# Refining a minibinder against MobC

The target, bacterial plasmid mobilization relaxosome protein MobC: MENRKRNIQIRFWVTQNERDLIRRKMYMAKTNNMGAYLRKMAIDGIIANIDMTYQKEIFQEMHKIGVNVNQLAKVANTTGAATPDDIAEVKVMLDNLWKILKRDATQWLKEQ

The starting 78-residue minibinder: MDEEKLPAGAKELLEFIAKYLKEIVKEIAEDYGKDPDEFEKAVKSIKDAAEEAKKDPNFDFEKVLKQFIKILYDFLLS

Predicted complex (target, then binder):
Amino acid sequence: MENRKRNIQIRFWVTQNERDLIRRKMYMAKTNNMGAYLRKMAIDGIIANIDMTYQKEIFQEMHKIGVNVNQLAKVANTTGAATPDDIAEVKVMLDNLWKILKRDATQWLKEQ
Amino acid sequence: MDEEKLPAGAKELLEFIAKYLKEIVKEIAEDYGKDPDEFEKAVKSIKDAAEEAKKDPNFDFEKVLKQFIKILYDFLLS
């Protein structure tokens, strides 16, 4: 006997363009499992109207910042304080992230 | 009881990042003419996320930054 984990169906209608956009986003995420993709986006996702290409660059930059700031924190925790150089380094990384976000936001708002 | 607190170095860096993001929220509000109520929600959300992060036993700057950026996007699109 097969014990199916997923035995409840959710149905909804999409336009051709919506289906094509979903497929494009799945391709960019390197997945071909629509059920898994849609479940993850619905359960864990953030609703946004922003092109996923621009979001990829932002997520990559956030990862780099996270790694670097975690490392700075380890050193600062040992000495008991972040140095002015540590703060300045974090500011430079955040300035770069903001530059990317501002570029994307400006483009998106012009297209409204 | 309170959970483990962030060590002083990590706390200082978190507070700087939160301050930086609040300044960005102000810039967005001025540049795009945002609703004062949405501005106050965004500032409060950054503050609340920072306070939650100080209590998180799985603290990680990437996780916190993702939360901050989500708040920023929600405000920008509001």
């Amino acid at each position: 006997m097969e014990n199916r984990k997923r035995n409840i169906q959710i149905r909804f209608w999409v336009t051709q363009n919506e289906r094509d956009l979903i497929r494009r986003k799945m391709y960019m995420a390197k997945t071909n499992n629509m059920g898994a993709y849609l479940r993850k986006m619905a359960i864990d996702g953030i609703i946004a109207n922003i092109d996923m290409t621009y979001q990829k660059e932002i997520f990559q930059e956030m990862h780099k910042i996270g790694v670097n700031v975690n490392q700075l924190a380890k050193v600062a925790n040992t000495t008991g304080a972040a140095t002015p150089d540590d703060i300045a380094e974090v500011k430079v990384m955040l300035d770069n992230l903001w530059k990317i976000l501002k570029r994307d936001a400006t483009q998106w708002l012009k297209e409204q | 009881m309170d959970e483990e607190k962030l060590p002083a170095g990590a706390k200082e860096l978190l507070e700087f990042i939160a301050k930086y993001l609040k300044e960005i929220v102000k810039e967005i509000a001025e540049d795009y003419g945002k609703d004062p109520d949405e501005f106050e929600k965004a500032v409060k959300s950054i503050k609340d996320a920072a306070e939650e992060a100080k209590k998180d036993p799985n603290f990680d700057f990437e996780k916190v930054l993702k939360q901050f950026i989500k708040i920023l996007y929600d405000f920008l699109l509001s």

The site was a largely helical surface from target Ile58 to Leu109, including a loop at Gly80 to Ala82. The binder met it mainly through helices 1 and 3. Every structure and effect described here came from a computer model of the interface, not from measurement.

Each step modified the template, meaning the best design so far. Replacements, always in the binder, were carried forward only when the variant became the new template.

## 1. Positions 60 and 70

Asp60Tyr with Lys70Arg, set against the template, gave the template a large advantage in predicted binding. The binder's loop residue Asp60 had hydrogen-bonded to target Asn70, whereas tyrosine found no steady partner. Binder position 70 made no lasting contact as either residue. The salt bridge from binder Glu27 to target Lys102 also disappeared, so the damage may have spread beyond the loop.

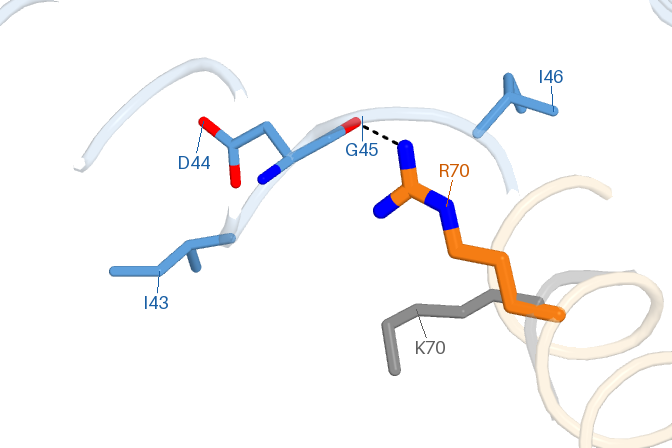
Lys70Arg near target Ile43, Asp44, Gly45 and Ile46, with the old side chain gray, the new one orange and target residues blue. The close-ups each come from a single predicted structure, whose polar contacts are dashed; the discussion ignores those that don't recur across predictions.

## 2. Positions 8, 12, 20 and 65

After Ala8His, Glu12Arg, Tyr20Phe and Leu65Val, predicted affinity was far lower. The variant could not be placed reliably on the target. Binder Tyr20 had hydrogen-bonded to target Asp95 and the backbone of Leu94 and Asp95. Phenylalanine lacks the hydroxyl for such bonds, a plausible cost, though any of the replacements could have contributed.

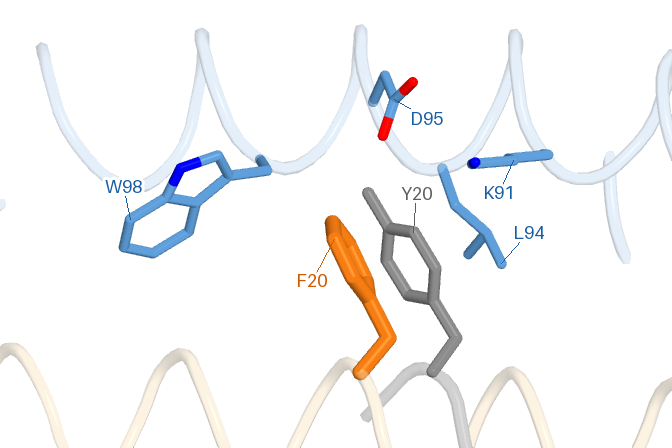
Tyr20Phe beside target Lys91, Leu94, Asp95 and Trp98.

## 3. Positions 10 and 13

With Ala10Leu and Leu13Phe, modelled engagement of the target waned sharply. In helix 1, Leu13 had nestled against target Val69, Leu72, Ala73 and Ala82. Phenylalanine left Ala73 and reached Asp86, Ile87 and Val90, while binder position 10 lost its backbone hydrogen bond to target Asn77. The bulkier pair may have pushed this end of the helix out of place.

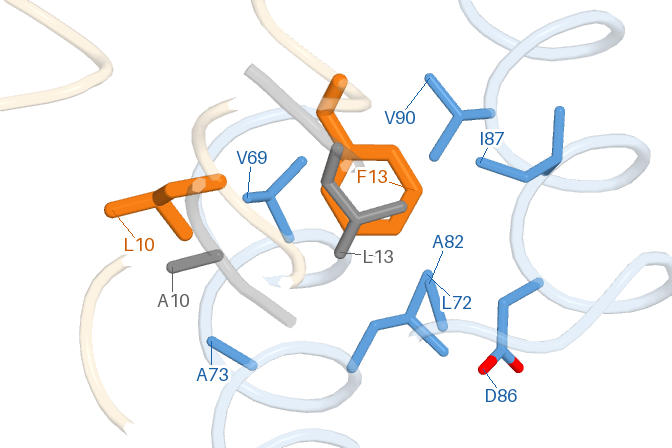
Leu13Phe and Ala10Leu among target Val69, Leu72, Ala73, Ala82, Ile87 and Val90.

## 4. Positions 8 and 13

The predicted consequence of Ala8Leu and Leu13Arg was greatly weakened binding. No dependable pose emerged. Binder Ala8 had only grazed the target, so the likelier problem was arginine's charge in the nonpolar pocket that had held Leu13.

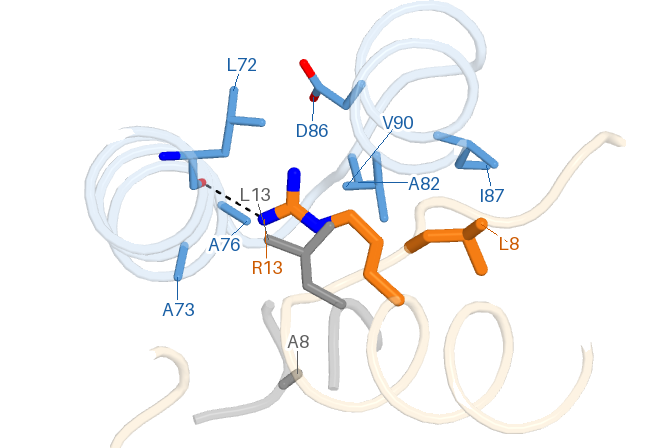
Leu13Arg and Ala8Leu near target Leu72, Ala73, Ala76, Ala82 and Asp86.

## 5. Positions 7, 13, 73 and 74

Pro7Lys, Leu13Ile, Tyr73Ile and Asp74Phe were computed against the template, and the outcome was strongly negative for binding. Binder Lys7 still touched target Asn77, and Phe74 added no stable contact. Binder Ile13 lost target Val69, while Ile73 kept Leu101 but traded Ile50 and Ile58 for Met52. Both sites stayed hydrophobic, suggesting that shape mattered too.

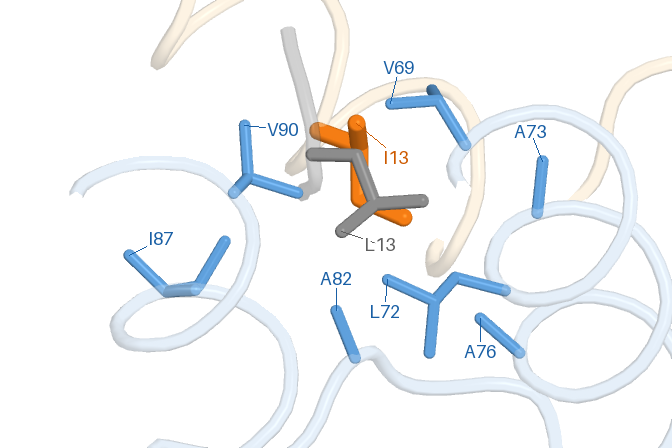
Leu13Ile among target Val69, Leu72, Ala73 and Ala82.

## 6. Positions 13, 16, 17 and 20

Carrying Leu13Pro, Phe16Ile, Ile17Leu and Tyr20Arg, the binder was expected to attach far less firmly. Its position became uncertain. The original residues formed a stripe along helix 1, with Phe16 and Ile17 together covering target Ile87, Val90, Lys91 and Leu94. Proline, unable to donate a backbone hydrogen bond, may also have distorted the helix.

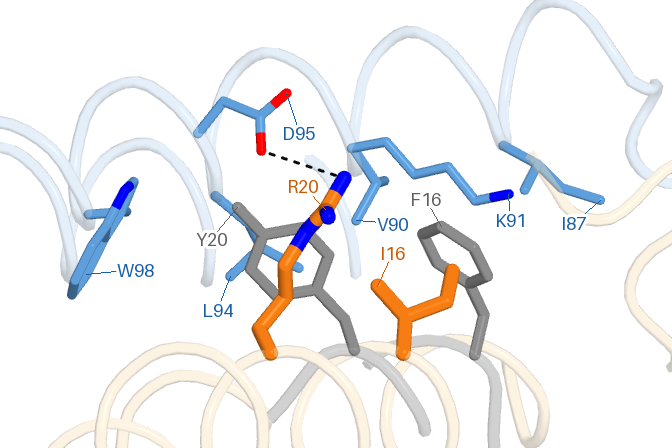
Tyr20Arg and Phe16Ile facing target Ile87, Val90, Lys91, Leu94 and Asp95.

## 7. Positions 16, 17, 62 and 77

Between the template and a variant with Phe16Leu, Ile17Leu, Glu62Asp and Leu77Lys, the predicted advantage lay heavily with the template. No convincing complex formed in the model. In helix 3, Glu62 had hydrogen-bonded to target His63, and Leu77 had rested on Trp108. Shortening the first, charging the second or reshaping the helix 1 stripe could each have hurt.

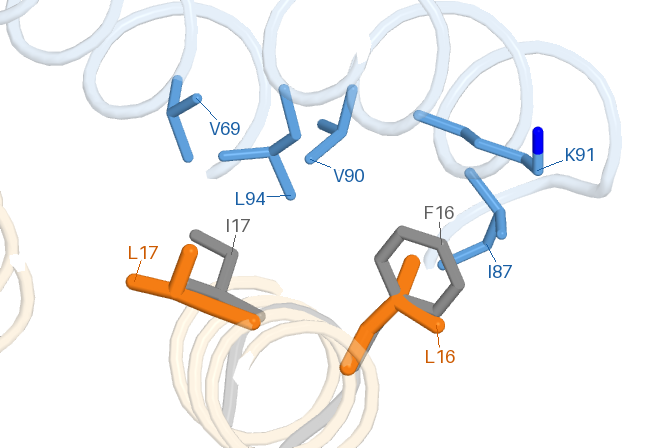
Phe16Leu and Ile17Leu, laid onto the earlier design's pose, near target Ile87, Val90, Lys91 and Leu94.

## 8. Positions 9 and 28

Following Gly9Asp and Ile28Pro, computed affinity was much lower. Binder Gly9 had made a backbone hydrogen bond to target Asn77, but aspartate merely brushed Ala76 and Asn77. Binder Pro28 still touched target Trp98 and added Lys102. The pose shifted, and binder Glu12 lost target Ala82. Crowding at position 9 or helix strain from proline could explain the movement.

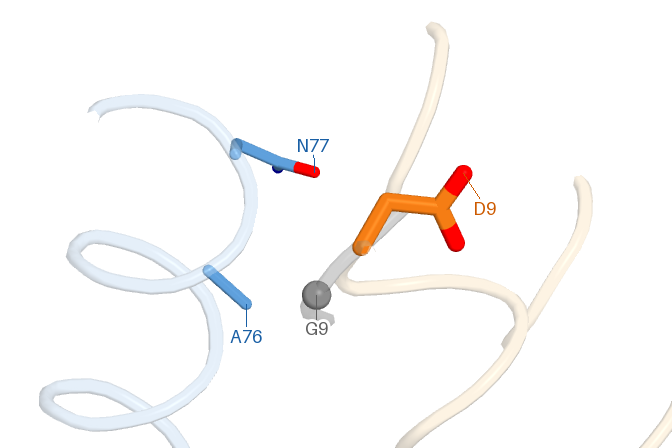
Gly9Asp beside target Ala76 and Asn77.

## 9. Positions 12 and 65

With Glu12Gln and Leu65Ile, predicted engagement of the target intensified. Binder Gln12 kept the hydrogen bond to the backbone of target Ala82 and extended its packing to Ala81. A neutral amide, able to donate and accept hydrogen bonds, may suit this uncharged loop better than a carboxylate. Binder Ile65 retained target Met62 and Ile65 but lost Leu97, so its contacts showed no obvious benefit. The pair went forward together as the new template.

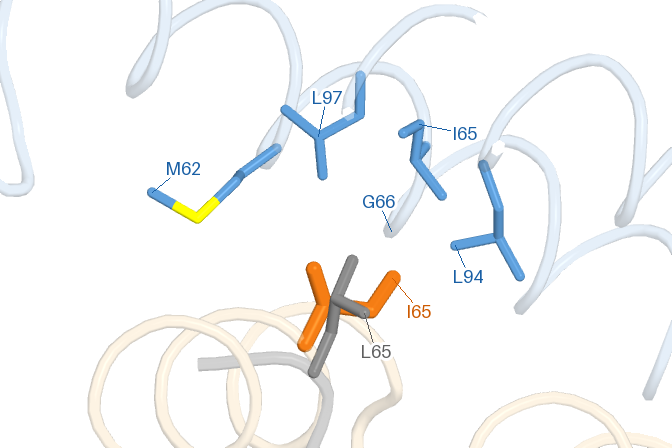
Leu65Ile among target Met62, Ile65, Gly66, Leu94 and Leu97.

## 10. Positions 62 and 65

Glu62His and Ile65Trp had the modelled consequence of severely weakened binding. The prediction offered no trustworthy arrangement. Binder Glu62 had engaged target His63, while binder Ile65 lay against target Met62 and Ile65. Tryptophan may have been too bulky there, although histidine's part could not be separated.

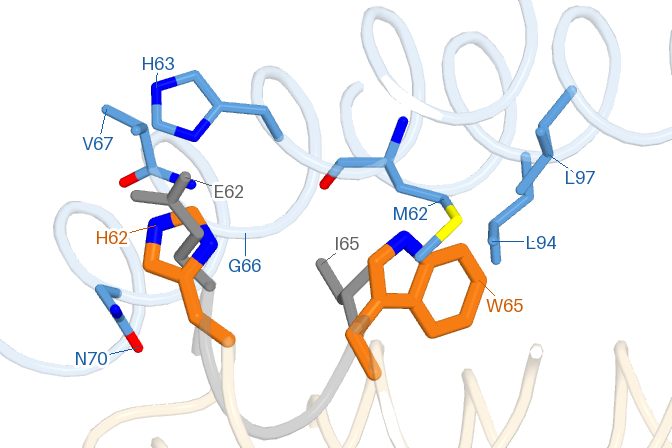
Ile65Trp and Glu62His near target Met62, His63, Gly66, Val67 and Leu97.

## 11. Positions 10, 18, 24 and 66

Computed against the template, Ala10Ser, Ala18Glu, Ile24Arg and Lys66Glu came out positive for binding. Binder Ser10 kept the backbone hydrogen bond to target Asn77 and added a side-chain bond, which a small hydroxyl can supply with little crowding. Binder Arg24 lay on target Trp98, as isoleucine had, Glu66 kept Met62 but lost Phe59, and Glu18 made no steady contact.

Elsewhere, binder Glu27 gained target Trp98, and Glu62 moved from His63 to Gly66 and Val67. No replacement could be credited alone, and all four entered the template.

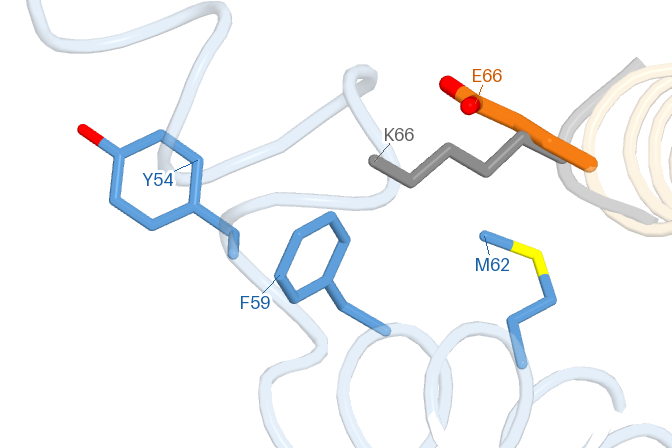
Lys66Glu near target Tyr54, Phe59 and Met62.

## 12. Positions 20, 62, 66 and 72

Bearing Tyr20His, Glu62Pro, Glu66Ala and Leu72Phe, the binder was predicted to attach less firmly. Binder His20 hydrogen-bonded to target Asp95 and Trp98 but lost tyrosine's bonds to the backbone. Binder Ala66 scarcely reached target Met62, while Pro62 added His63 and Phe72 added Leu101. These new contacts apparently did not repay the losses.

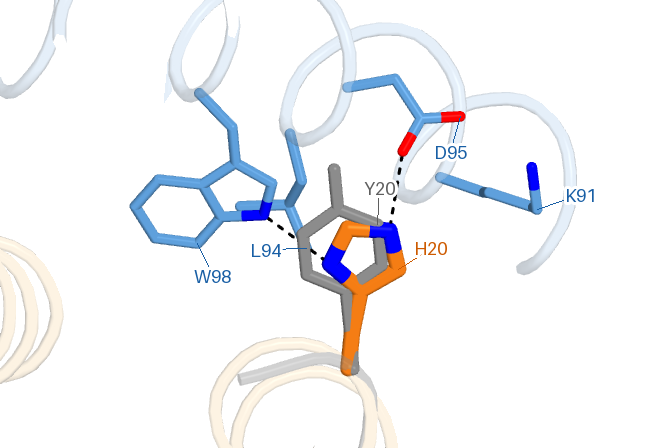
Tyr20His beside target Lys91, Leu94, Asp95 and Trp98.

## 13. Positions 12, 61, 70 and 72

Comparing Gln12Met, Phe61Tyr, Lys70Arg and Leu72Arg with the template gave the template the advantage in modelled binding. Binder Met12 still packed against the target loop but lost the hydrogen bond to Ala82, a possible cause. Binder Tyr61 preserved phenylalanine's contacts with target Val69, Asn70 and Ala73, and Arg70 again found no stable partner. Binder Arg72 gained a bond to target Leu101's backbone but brought charge into a hydrophobic patch.

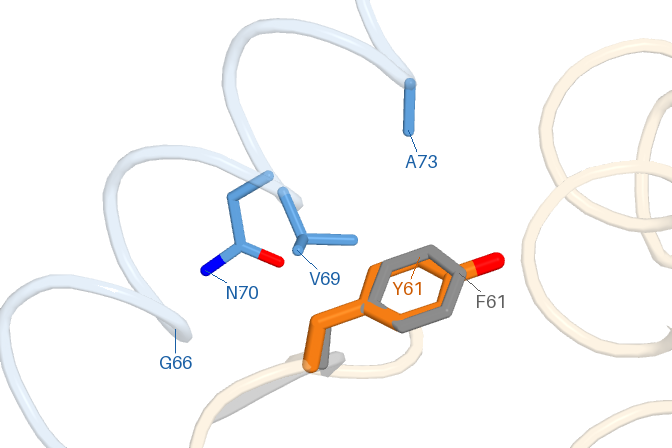
Phe61Tyr against target Gly66, Val69, Asn70 and Ala73.

## 14. Positions 73 and 78

After Tyr73Pro and Ser78Asn, expected affinity was lower. Binder Tyr73 had covered target Ile58 and Leu101, whereas proline held neither, and binder Leu76 lost target Ala105. Since terminal position 78 made no lasting contact in either form, the missing ring and a disturbed helix 3 seemed the likelier causes.

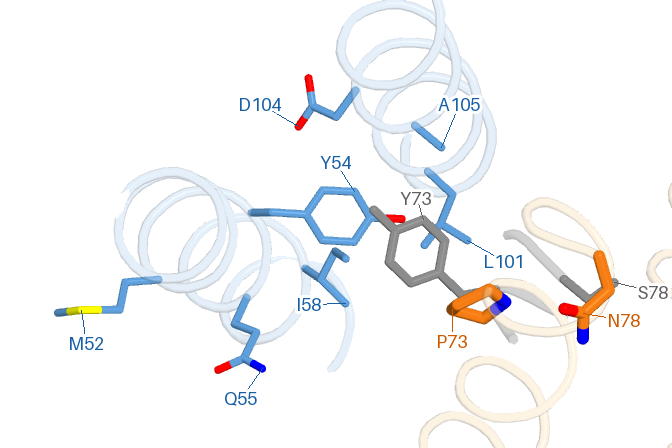
Tyr73Pro and Ser78Asn near target Met52, Ile58, Leu101 and Ala105.

## 15. Positions 9, 12, 61 and 65

With Gly9Tyr, Gln12Ile, Phe61Glu and Ile65Tyr, computed engagement waned steeply. The binder had no well-defined placement. Glutamate put charge where binder Phe61 had covered target Val69 and Ala73, isoleucine removed Gln12's polar tip, and the tyrosines may have overfilled their sites.

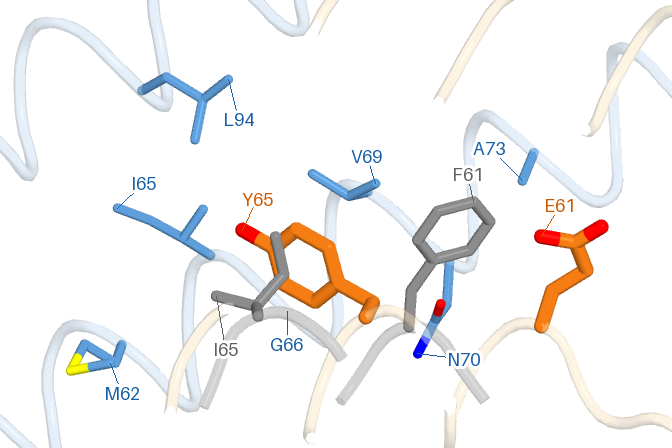
Ile65Tyr and Phe61Glu near target Met62, Ile65, Val69, Asn70 and Ala73.

## 16. Positions 12, 20, 69 and 73

The expected consequence of Gln12Thr, Tyr20Lys, Ile69Thr and Tyr73Ile was much weaker binding. Binder Lys20 lost tyrosine's hydrogen bonds and sat near target Lys91, probably causing repulsion. Binder Thr12 lost the target loop, Thr69 gave up Leu97 and Leu101, and Ile73 also left Leu101. New salt bridges from binder Arg24 and Asp31 to target Asp95 and Lys102, respectively, did not compensate.

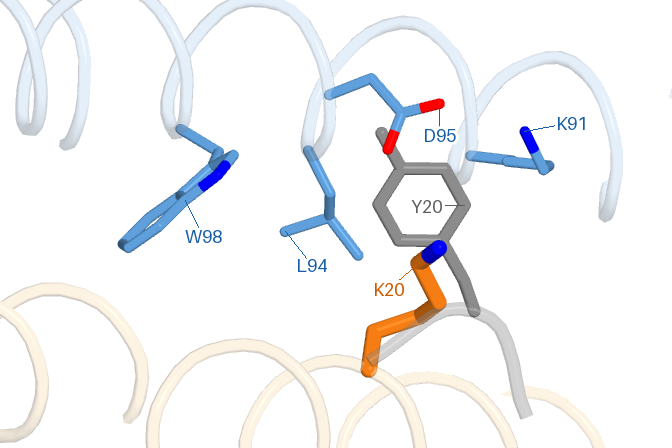
Tyr20Lys beside target Lys91, Leu94, Asp95 and Trp98.

## 17. Positions 13, 17, 27 and 61

For Leu13Ile, Ile17Pro, Glu27Lys and Phe61Leu, the computed outcome against the template was strongly negative for binding. The model settled on no credible pose. Proline may have kinked helix 1, while lysine reversed the charge that had paired with target Lys102. The other replacements altered side chains that had both rested on target Val69 and Ala73.

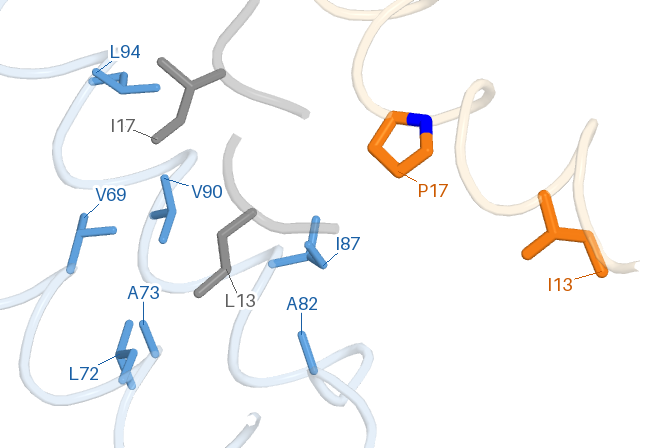
Leu13Ile and Ile17Pro, laid onto the earlier design's pose, near target Val69, Leu72, Ala73, Val90 and Leu94.

## The resulting design

The best design came from step 11 and carried Ala10Ser, Glu12Gln, Ala18Glu, Ile24Arg, Leu65Ile and Lys66Glu. It was predicted to bind better than the starting design, with a confidently modelled interface.

Its sequence: MDEEKLPAGSKQLLEFIEKYLKERVKEIAEDYGKDPDEFEKAVKSIKDAAEEAKKDPNFDFEKVIEQFIKILYDFLLS

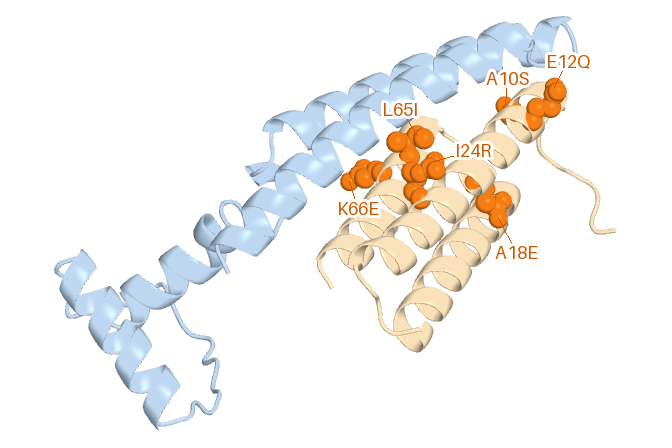
The final complex, with the target pale blue, the binder pale orange and side chains that differ from the start as orange spheres.

## What MobC wants from a binder

Because replacements always came in groups, these preferences are inferences. The predictions favored a hydrophobic core of binder Leu13, Phe16 and Ile17 on helix 1, and Phe61, Ile65, Ile69, Leu72, Tyr73 and Leu77 on helix 3. Shape appeared important: every variant altering Leu13 fared far worse, and position 65 accepted leucine or isoleucine, while variants with valine or aromatic rings there fell well behind.

Around that core, they favored small binder residues, Gly9 and Ser10, at target Asn77, and a long polar Gln12 at the Ala82 backbone. Binder Tyr20 supplied both ring and hydroxyl to target Leu94 and Asp95, while the acidic Glu27 and Asp60 met target Lys102 and Asn70, respectively.

The predictions argued against prolines within the contacting helices, charges on hydrophobic patches, and lysine or arginine at binder position 20. They also gave no reason to trade established packing and hydrogen bonds for new contacts elsewhere.